# Fitting a nanobody to a charged helical surface

A surface that mixes acidic, basic and hydrophobic side chains poses an awkward problem: a charge that attracts one residue may repel its neighbour, and covering a greasy patch may cut a polar group off from water. The site considered here, on 6-carboxy-5,6,7,8-tetrahydropterin synthase from the Terrabacteria group, has just this mixture.

Target sequence: MFAIGVVAQFEAAHRLRGDFGPASRLHGHTYRVEVEVAGPQLNDDGTLFDLGLLKAWVDEAVGELNYQNLDVLPAFAQRNSTAEEVARFLRETLAPRLHGKGLRMLTVRVWESPQAYAACQWELL

Starting nanobody: QVQLQESGGGLVQPGGSLRLSCAASGGTLYYGTESWVRQAPGEGREWVSSIIAFNGSPFYADSVKGRFTIARDNVKNTLYLLMDSLKSDDTAVYYCAKEVLYSSGGDSLHWGQGTQVTVSS

Predicted structure:
């Protein structure tokens, strides 16, 4: 399996519902996002997929979250805006563009801090 | 446990139209991306179309673009595929696939049983 990936970043505010101590108050993060796609077969030019196009799609998806309060977005209205749910949102937004390309796996990693991440991994059609 | 049931398939002449439906029952569904996939006899699965549920953005394979329309009814929680200008190479079993809230050691997508579409003169 081959893989390629791109990095993006966004700024957003949120809070977590429930007993999460300080995280239950409105606060902000600089989120780092890593998006990787993997597949078994290279194109004739030796690429798995167009990195420039992947970057553009990732920047567009991340742009929907940038400078937002995540809790007012429809995607988070009924769920906590955890790093896991942010990763899932980004994966949901990206996966439809990546289907039908011979790719097998999409992985989105979301960092709320430099030390820890959450990820959403998904099979491509 | 989620169950998906497709309907609306059948026999149609070239140039005809069909509307497929996918109803969900049981369990908790995650409403991220919903898809149609088809499989002709002796062939692998071919992705046809997807829709992002929360904003309604549709995506289509090149082979069906301009002829097929994907849509959802949020009230009925039903996924549709409107197929116009059908061709003989659209003949396949059509499956819907919907995301589950999380995987428990199995498939990432939940699949329906399939509905047969046959396009022949």
């Amino acid at each position: 399996m081959f893989a390629i990936g791109v990095v993006a970043q966004f700024e957003a505010a949120h809070r977590l519902r429930g007993d999460f101590g300080p995280a239950s108050r409105l606060h902000g993060h600089t989120y780092r996002v890593e998006v990787e796609v993997a597949g078994p077969q290279l194109n004739d030019d030796g690429t798995l997929f167009d990195l420039g196009l992947l970057k553009a799609w990732v920047d567009e998806a991340v742009g929907e979250l940038n400078y937002q309060n995540l809790d007012v977005l429809p995607a988070f209205a009924q769920r906590n805006s955890t790093a896991e749910e942010v990763a899932r949102f980004l994966r949901e937004t990206l996966a439809p563009r990546l289907h039908g390309k011979g790719l097998r796996m999409l992985t989105v990693r979301v960092w709320e801090s430099p030390q820890a991440y959450a990820a959403c991994q998904w099979e491509l059609l | 446990q989620v169950q998906l049931q497709e309907s609306g398939g059948g026999l149609v002449q070239p140039g005809g139209s069909l509307r497929l439906s996918c109803a969900a029952s049981g369990g908790t569904l995650y409403y991220g991306t919903e898809s149609w996939v088809r499989q002709a006899p002796g062939e692998g699965r071919e992705w046809v179309s997807s829709i992002i549920a929360f904003n309604g953005s549709p995506f289509y394979a090149d082979s069906v673009k301009g002829r097929f329309t994907i849509a959802r009814d949020n009230v009925k929680n039903t996924l549709y595929l409107l197929m116009d200008s059908l061709k003989s190479d659209d003949t396949a079993v059509y499956y819907c696939a919907k995301e589950v809230l999380y995987s428990s050691g199995g498939d990432s997508l939940h699949w329906g049983q399939g509905t047969q579409v046959t396009v022949s003169s």

Numbering is sequential along each chain, rather than by an antibody scheme. All structures and binding outcomes here are computed, not measured. Each design mutates the baseline, the best design so far, and replaces it only by improving on it.

## The helix around target Pro96

Q: Do G32N and F59L together do anything to predicted binding?

A: Yes, they weaken it greatly. In the baseline, binder Gly32 grazes target Glu92, while binder Phe59 rests against target Pro96 and Arg97. The mutant cannot be placed reliably, so its contacts offer no explanation.

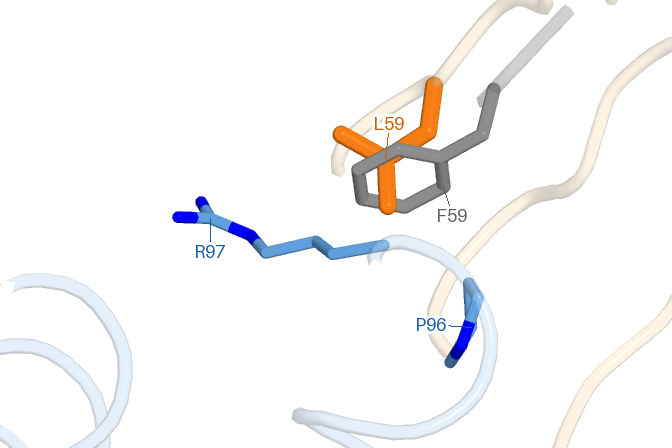
F59L beside target Pro96 and Arg97, with the old side chain gray, the new one orange and target residues blue. In every panel, a dashed line is a polar contact in that particular model; the discussion ignores those that don't recur across predictions.

Q: Consider T33M: does modelled binding drop?

A: Yes, it drops. Binder Thr33 hydrogen-bonds to the backbone of target Glu92 and touches target Pro96. Methionine keeps the proline contact and reaches target Ala95, but gives up that bond. The loss probably outweighs the gains, which include a hydrogen bond from binder Tyr102 to target Glu85.

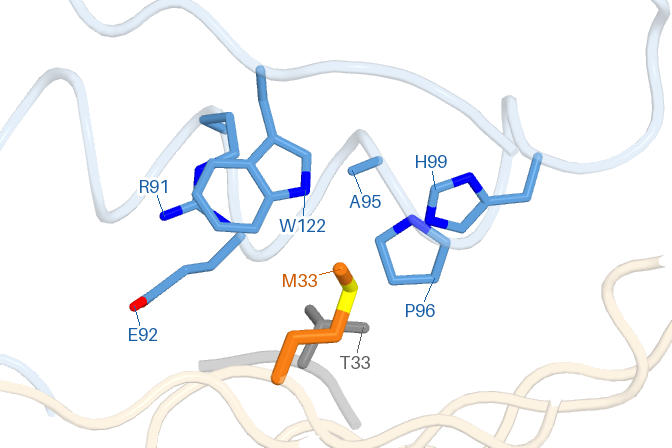
T33M near target Glu92, Ala95 and Pro96.

Q: Would you expect T33K to loosen the binder's hold?

A: Yes, the predicted hold loosens sharply, and no dependable pose emerges. Lysine, like methionine, is long and lacks a hydroxyl, which suggests that this spot suits a short hydrogen-bond donor.

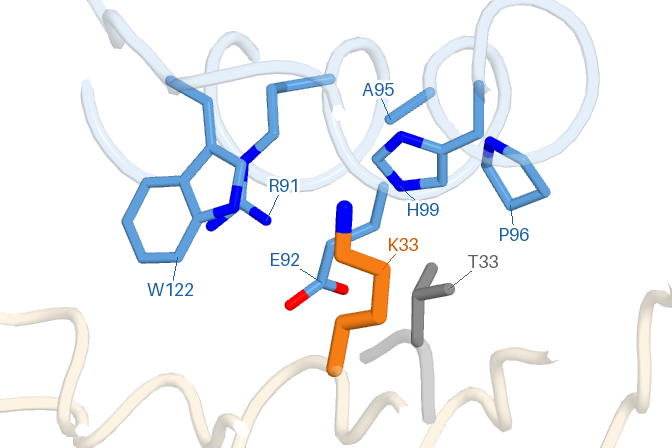
T33K near target Arg91, Glu92 and Pro96.

## The flanks and centre of the site

Q: Does pairing S57K with S108W affect binding at all?

A: Yes, it strengthens predicted binding, and both mutations enter the baseline. Binder Ser57 has no steady partner, whereas lysine reaches target Glu60 for a salt bridge, despite the like charge of target Arg97 nearby. Binder Trp108 turns a glancing contact with target Trp122 into packing, while binder Leu109 loses its contact there. Either mutation could supply the gain.

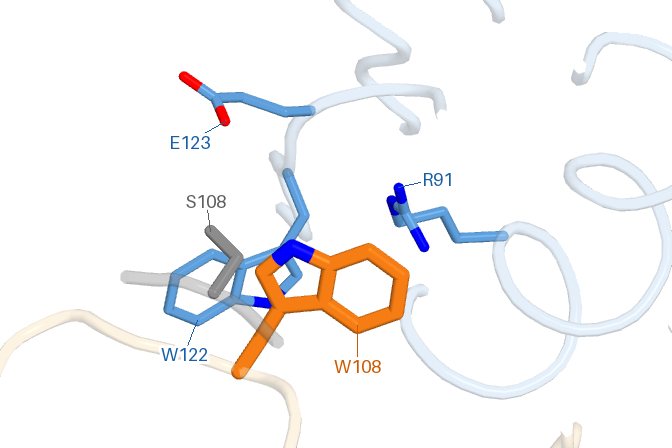
S108W near target Arg91, Trp122 and Glu123.

Q: Take G32N alone: does computed binding fall?

A: Yes, steeply. Asparagine presses against target Glu92 and hydrogen-bonds to it, but binder Thr33 loses its bond to that residue's backbone, and binder Ile52 leaves target Thr93. The new contact appears to disturb more useful ones.

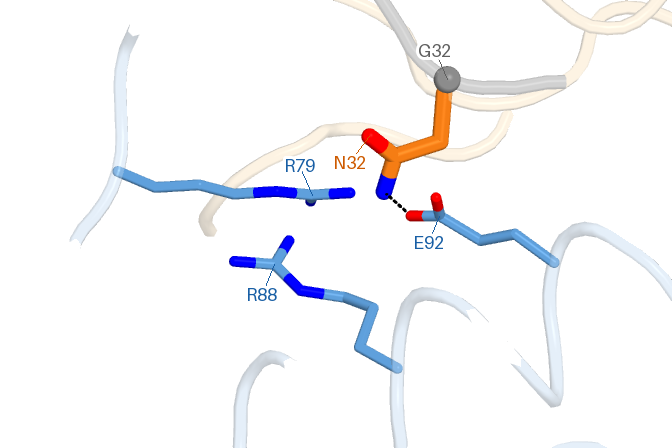
G32N near target Arg79, Arg88 and Glu92.

Q: Should Y31A with I52T loosen the modelled grip?

A: Yes, it loosens greatly. Binder Ala31 loses tyrosine's faint contact with target Gln78. Binder Ile52 lies against target Thr93 and Pro96, whereas the smaller, more polar threonine only skims the helix. The salt bridge from binder Lys57 also disappears. Poorer packing is a plausible cause, though the mutations are not separated.

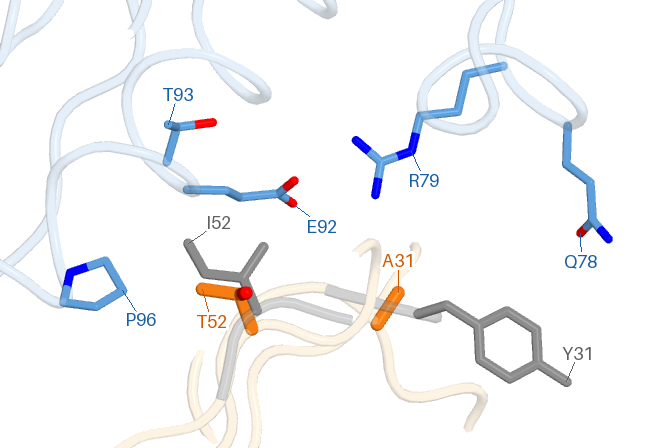
I52T and Y31A with target Gln78, Thr93 and Pro96.

## The target's glutamates and arginines

Q: Do K57S and L101R make any difference to binding?

A: Not really: the prediction is about neutral, so the baseline stays. Binder Ser57 gives up the bridge to target Glu60. Binder Arg101 replaces leucine's backbone hydrogen bond to target Arg88 with packing and bridges to target Glu92, but sits near the positive charges of target Arg79 and Arg88. Gains and losses seem to cancel.

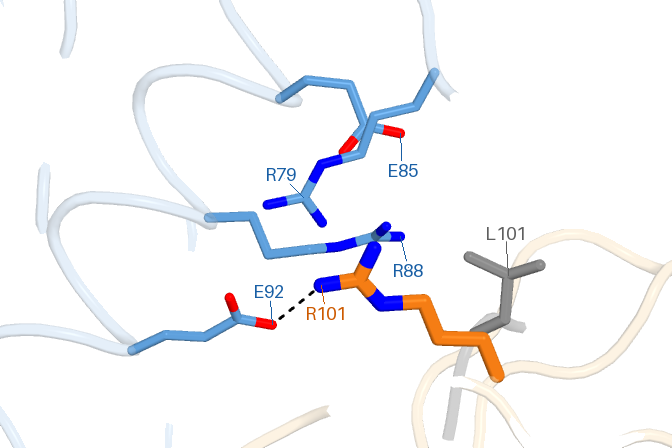
L101R among target Arg79, Arg88 and Glu92.

Q: Judge F54R with W108S: does predicted binding drop?

A: No, it climbs, and both mutations carry forward. Binder Arg54 keeps phenylalanine's packing against target Phe89 while adding a salt bridge to target Glu64 and a hydrogen bond to target Thr93. Arginine's hydrocarbon stem and charged tip plausibly suit this mixed patch. Binder position 108 returns to serine, hardly touching target Trp122, and binder Asp107 gains a bridge to target Arg88. Credit belongs to the pair.

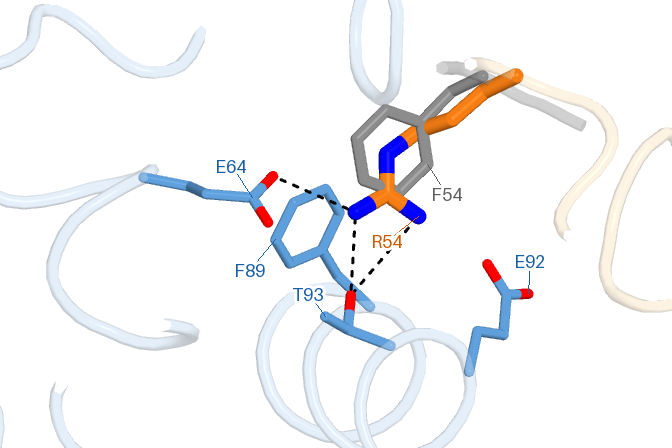
F54R near target Glu64, Phe89 and Thr93.

Q: Would you expect G32H with I52T to weaken the hold?

A: Yes, the computed hold weakens. Binder His32 adds packing and a hydrogen bond at target Glu92, and binder Thr52 still meets target Pro96. However, binder Thr33 slips off that proline and binder Lys57 loses its bridge, which may explain the decline.

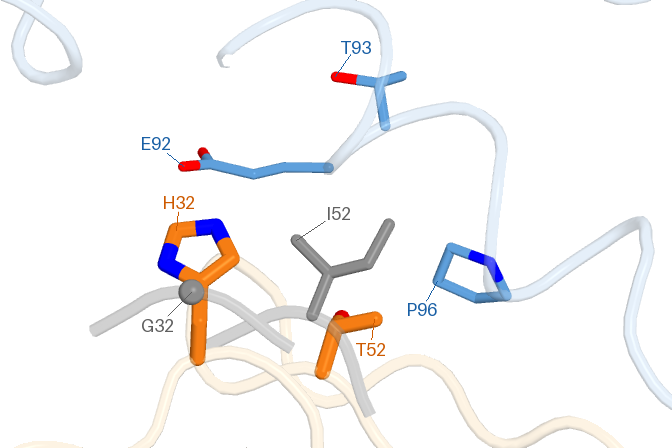
I52T and G32H with target Glu92, Thr93 and Pro96.

Q: Does G32H with L109V change modelled binding?

A: Yes, it weakens it. At binder position 109, valine contacts target Trp122, as leucine does in this baseline. Binder His32 leans on target Glu92, but binder Thr33 again loses target Pro96, and binder Arg54 parts from target Glu64 and Phe89. The repeated loss points toward histidine without proving it responsible.

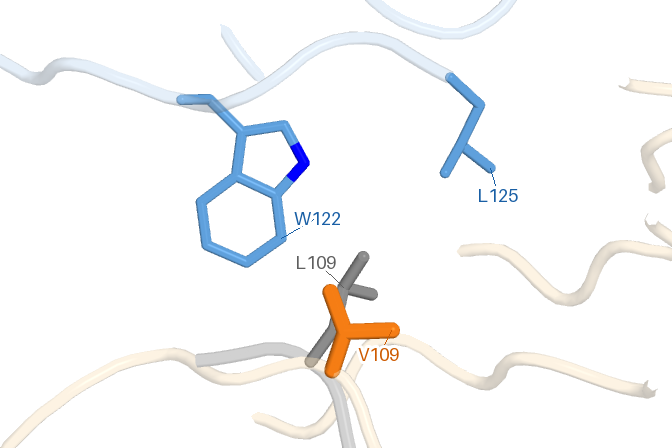
L109V beside target Trp122 and Leu125.

Q: Consider K57Y with D107Y: does binding drop?

A: Yes, it is predicted to drop. Binder Lys57 and Asp107 form salt bridges with target Glu60 and Arg88, respectively. Binder Tyr57 finds no steady partner, while Tyr107 lies against target Glu85 and Arg88 and hydrogen-bonds to the glutamate. These contacts apparently fail to replace the charge pairs.

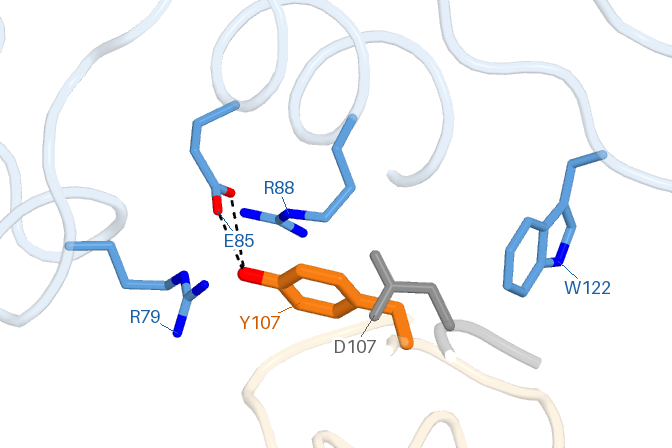
D107Y near target Glu85, Arg88 and Trp122.

## Along the central helix and its adjoining loops

Q: Would S50I with L101Y loosen the predicted hold?

A: Yes, it loosens, although both positions go from faint to fuller contact. Binder Ile50 meets target Pro96 and His99, and binder Tyr101 meets target Arg79 and Arg88 while hydrogen-bonding to Glu92. The likely cost lies elsewhere: binder Thr33, Lys57 and Trp111 lose their contacts with target Pro96, Glu60 and Leu125, respectively.

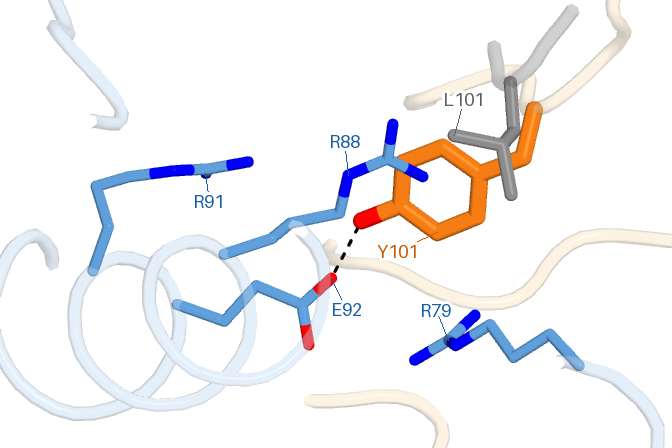
L101Y near target Arg79, Arg88 and Glu92.

Q: Do S35Q and R54T do anything to computed binding?

A: Not really, and neither is kept. Binder position 35 stays marginal, while binder Thr54 exchanges arginine's contacts for packing against target Ala75. The nanobody shifts, gaining contacts that include binder Arg45 with target Leu125 and binder Trp47 with target Pro96. The new pose may compensate for the losses.

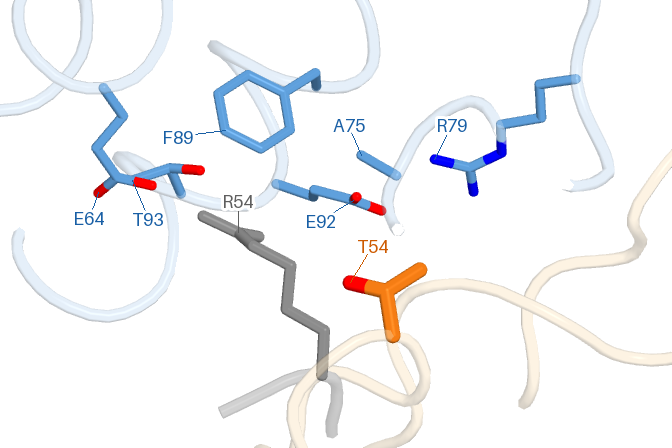
R54T with target Glu64, Ala75 and Phe89.

Q: Judge G32P: does modelled binding fall?

A: No, it holds steady, and glycine stays in the baseline. Proline settles against target Glu92 without costing binder Thr33 any contact. The trouble with asparagine and histidine may therefore be how they disturb that neighbour, since a side chain as such is tolerated.

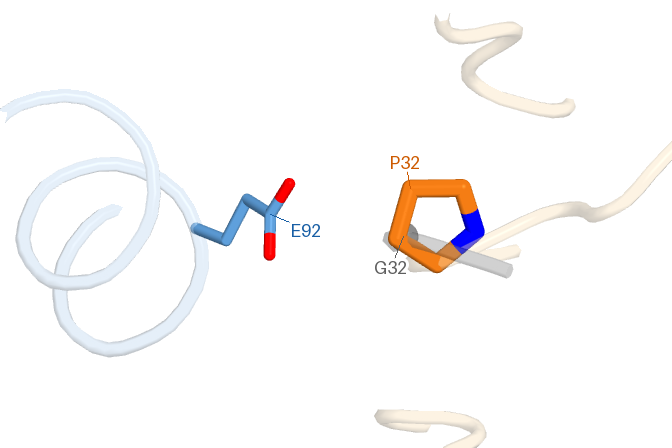
G32P beside target Glu92.

## The target's C-terminal strand

Q: Would you expect L109R to loosen the binder's hold?

A: No, the predicted hold tightens, and the mutation is kept. Binder Arg109 preserves leucine's packing against target Trp122, extends to target Leu125 and hydrogen-bonds to the backbone of target Glu123. Its longer reach and polar tip probably account for the gain.

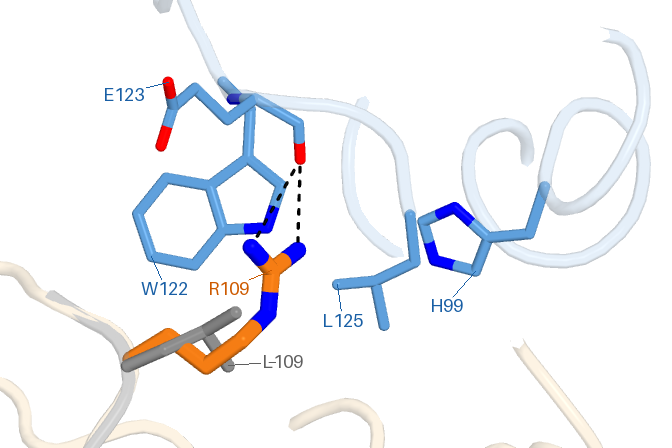
L109R near target Trp122, Glu123 and Leu125.

## The whole interface

That last design is the best overall. It carries F54R, S57K and L109R, has a confidently modelled interface, and is predicted to bind far better than the start.

Final sequence: QVQLQESGGGLVQPGGSLRLSCAASGGTLYYGTESWVRQAPGEGREWVSSIIARNGKPFYADSVKGRFTIARDNVKNTLYLLMDSLKSDDTAVYYCAKEVLYSSGGDSRHWGQGTQVTVSS

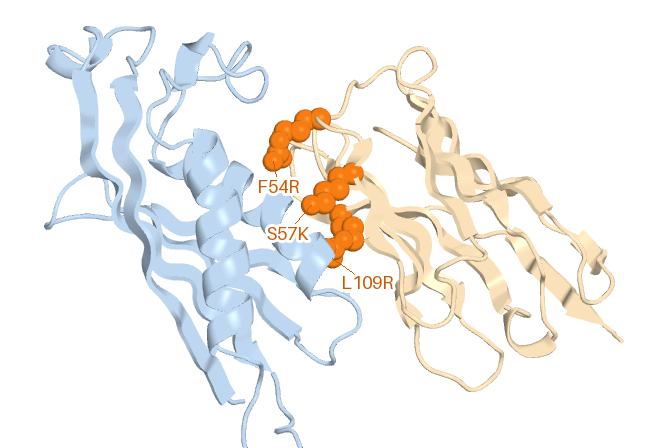
The final complex, with the target pale blue, the binder pale orange and the side chains that differ from the start as orange spheres.

At the central helix, the predictions favor a short hydrogen-bond donor, binder Thr33, against the backbone of target Glu92, with hydrophobic binder Ile52 and Phe59 around target Pro96. Binder Val37, Trp47 and Trp111 supply a nonpolar surface for target Leu125, and acidic binder Glu99 and Asp107 pair with target Arg91 and Arg88.

Toward the edges, they favor long, basic side chains: binder Arg54 at target Glu64 and Phe89, binder Lys57 at target Glu60, and binder Arg109 along the terminal strand. Only the last is shown to help on its own, and designs lacking either of the others can break even when other contacts change.

The predictions argue against long side chains at binder position 33 and against asparagine, and probably histidine, at binder position 32. Threonine at binder position 52 is also suspect. Above all, they favor new contacts that leave the existing ones around target Glu92 and Pro96 intact.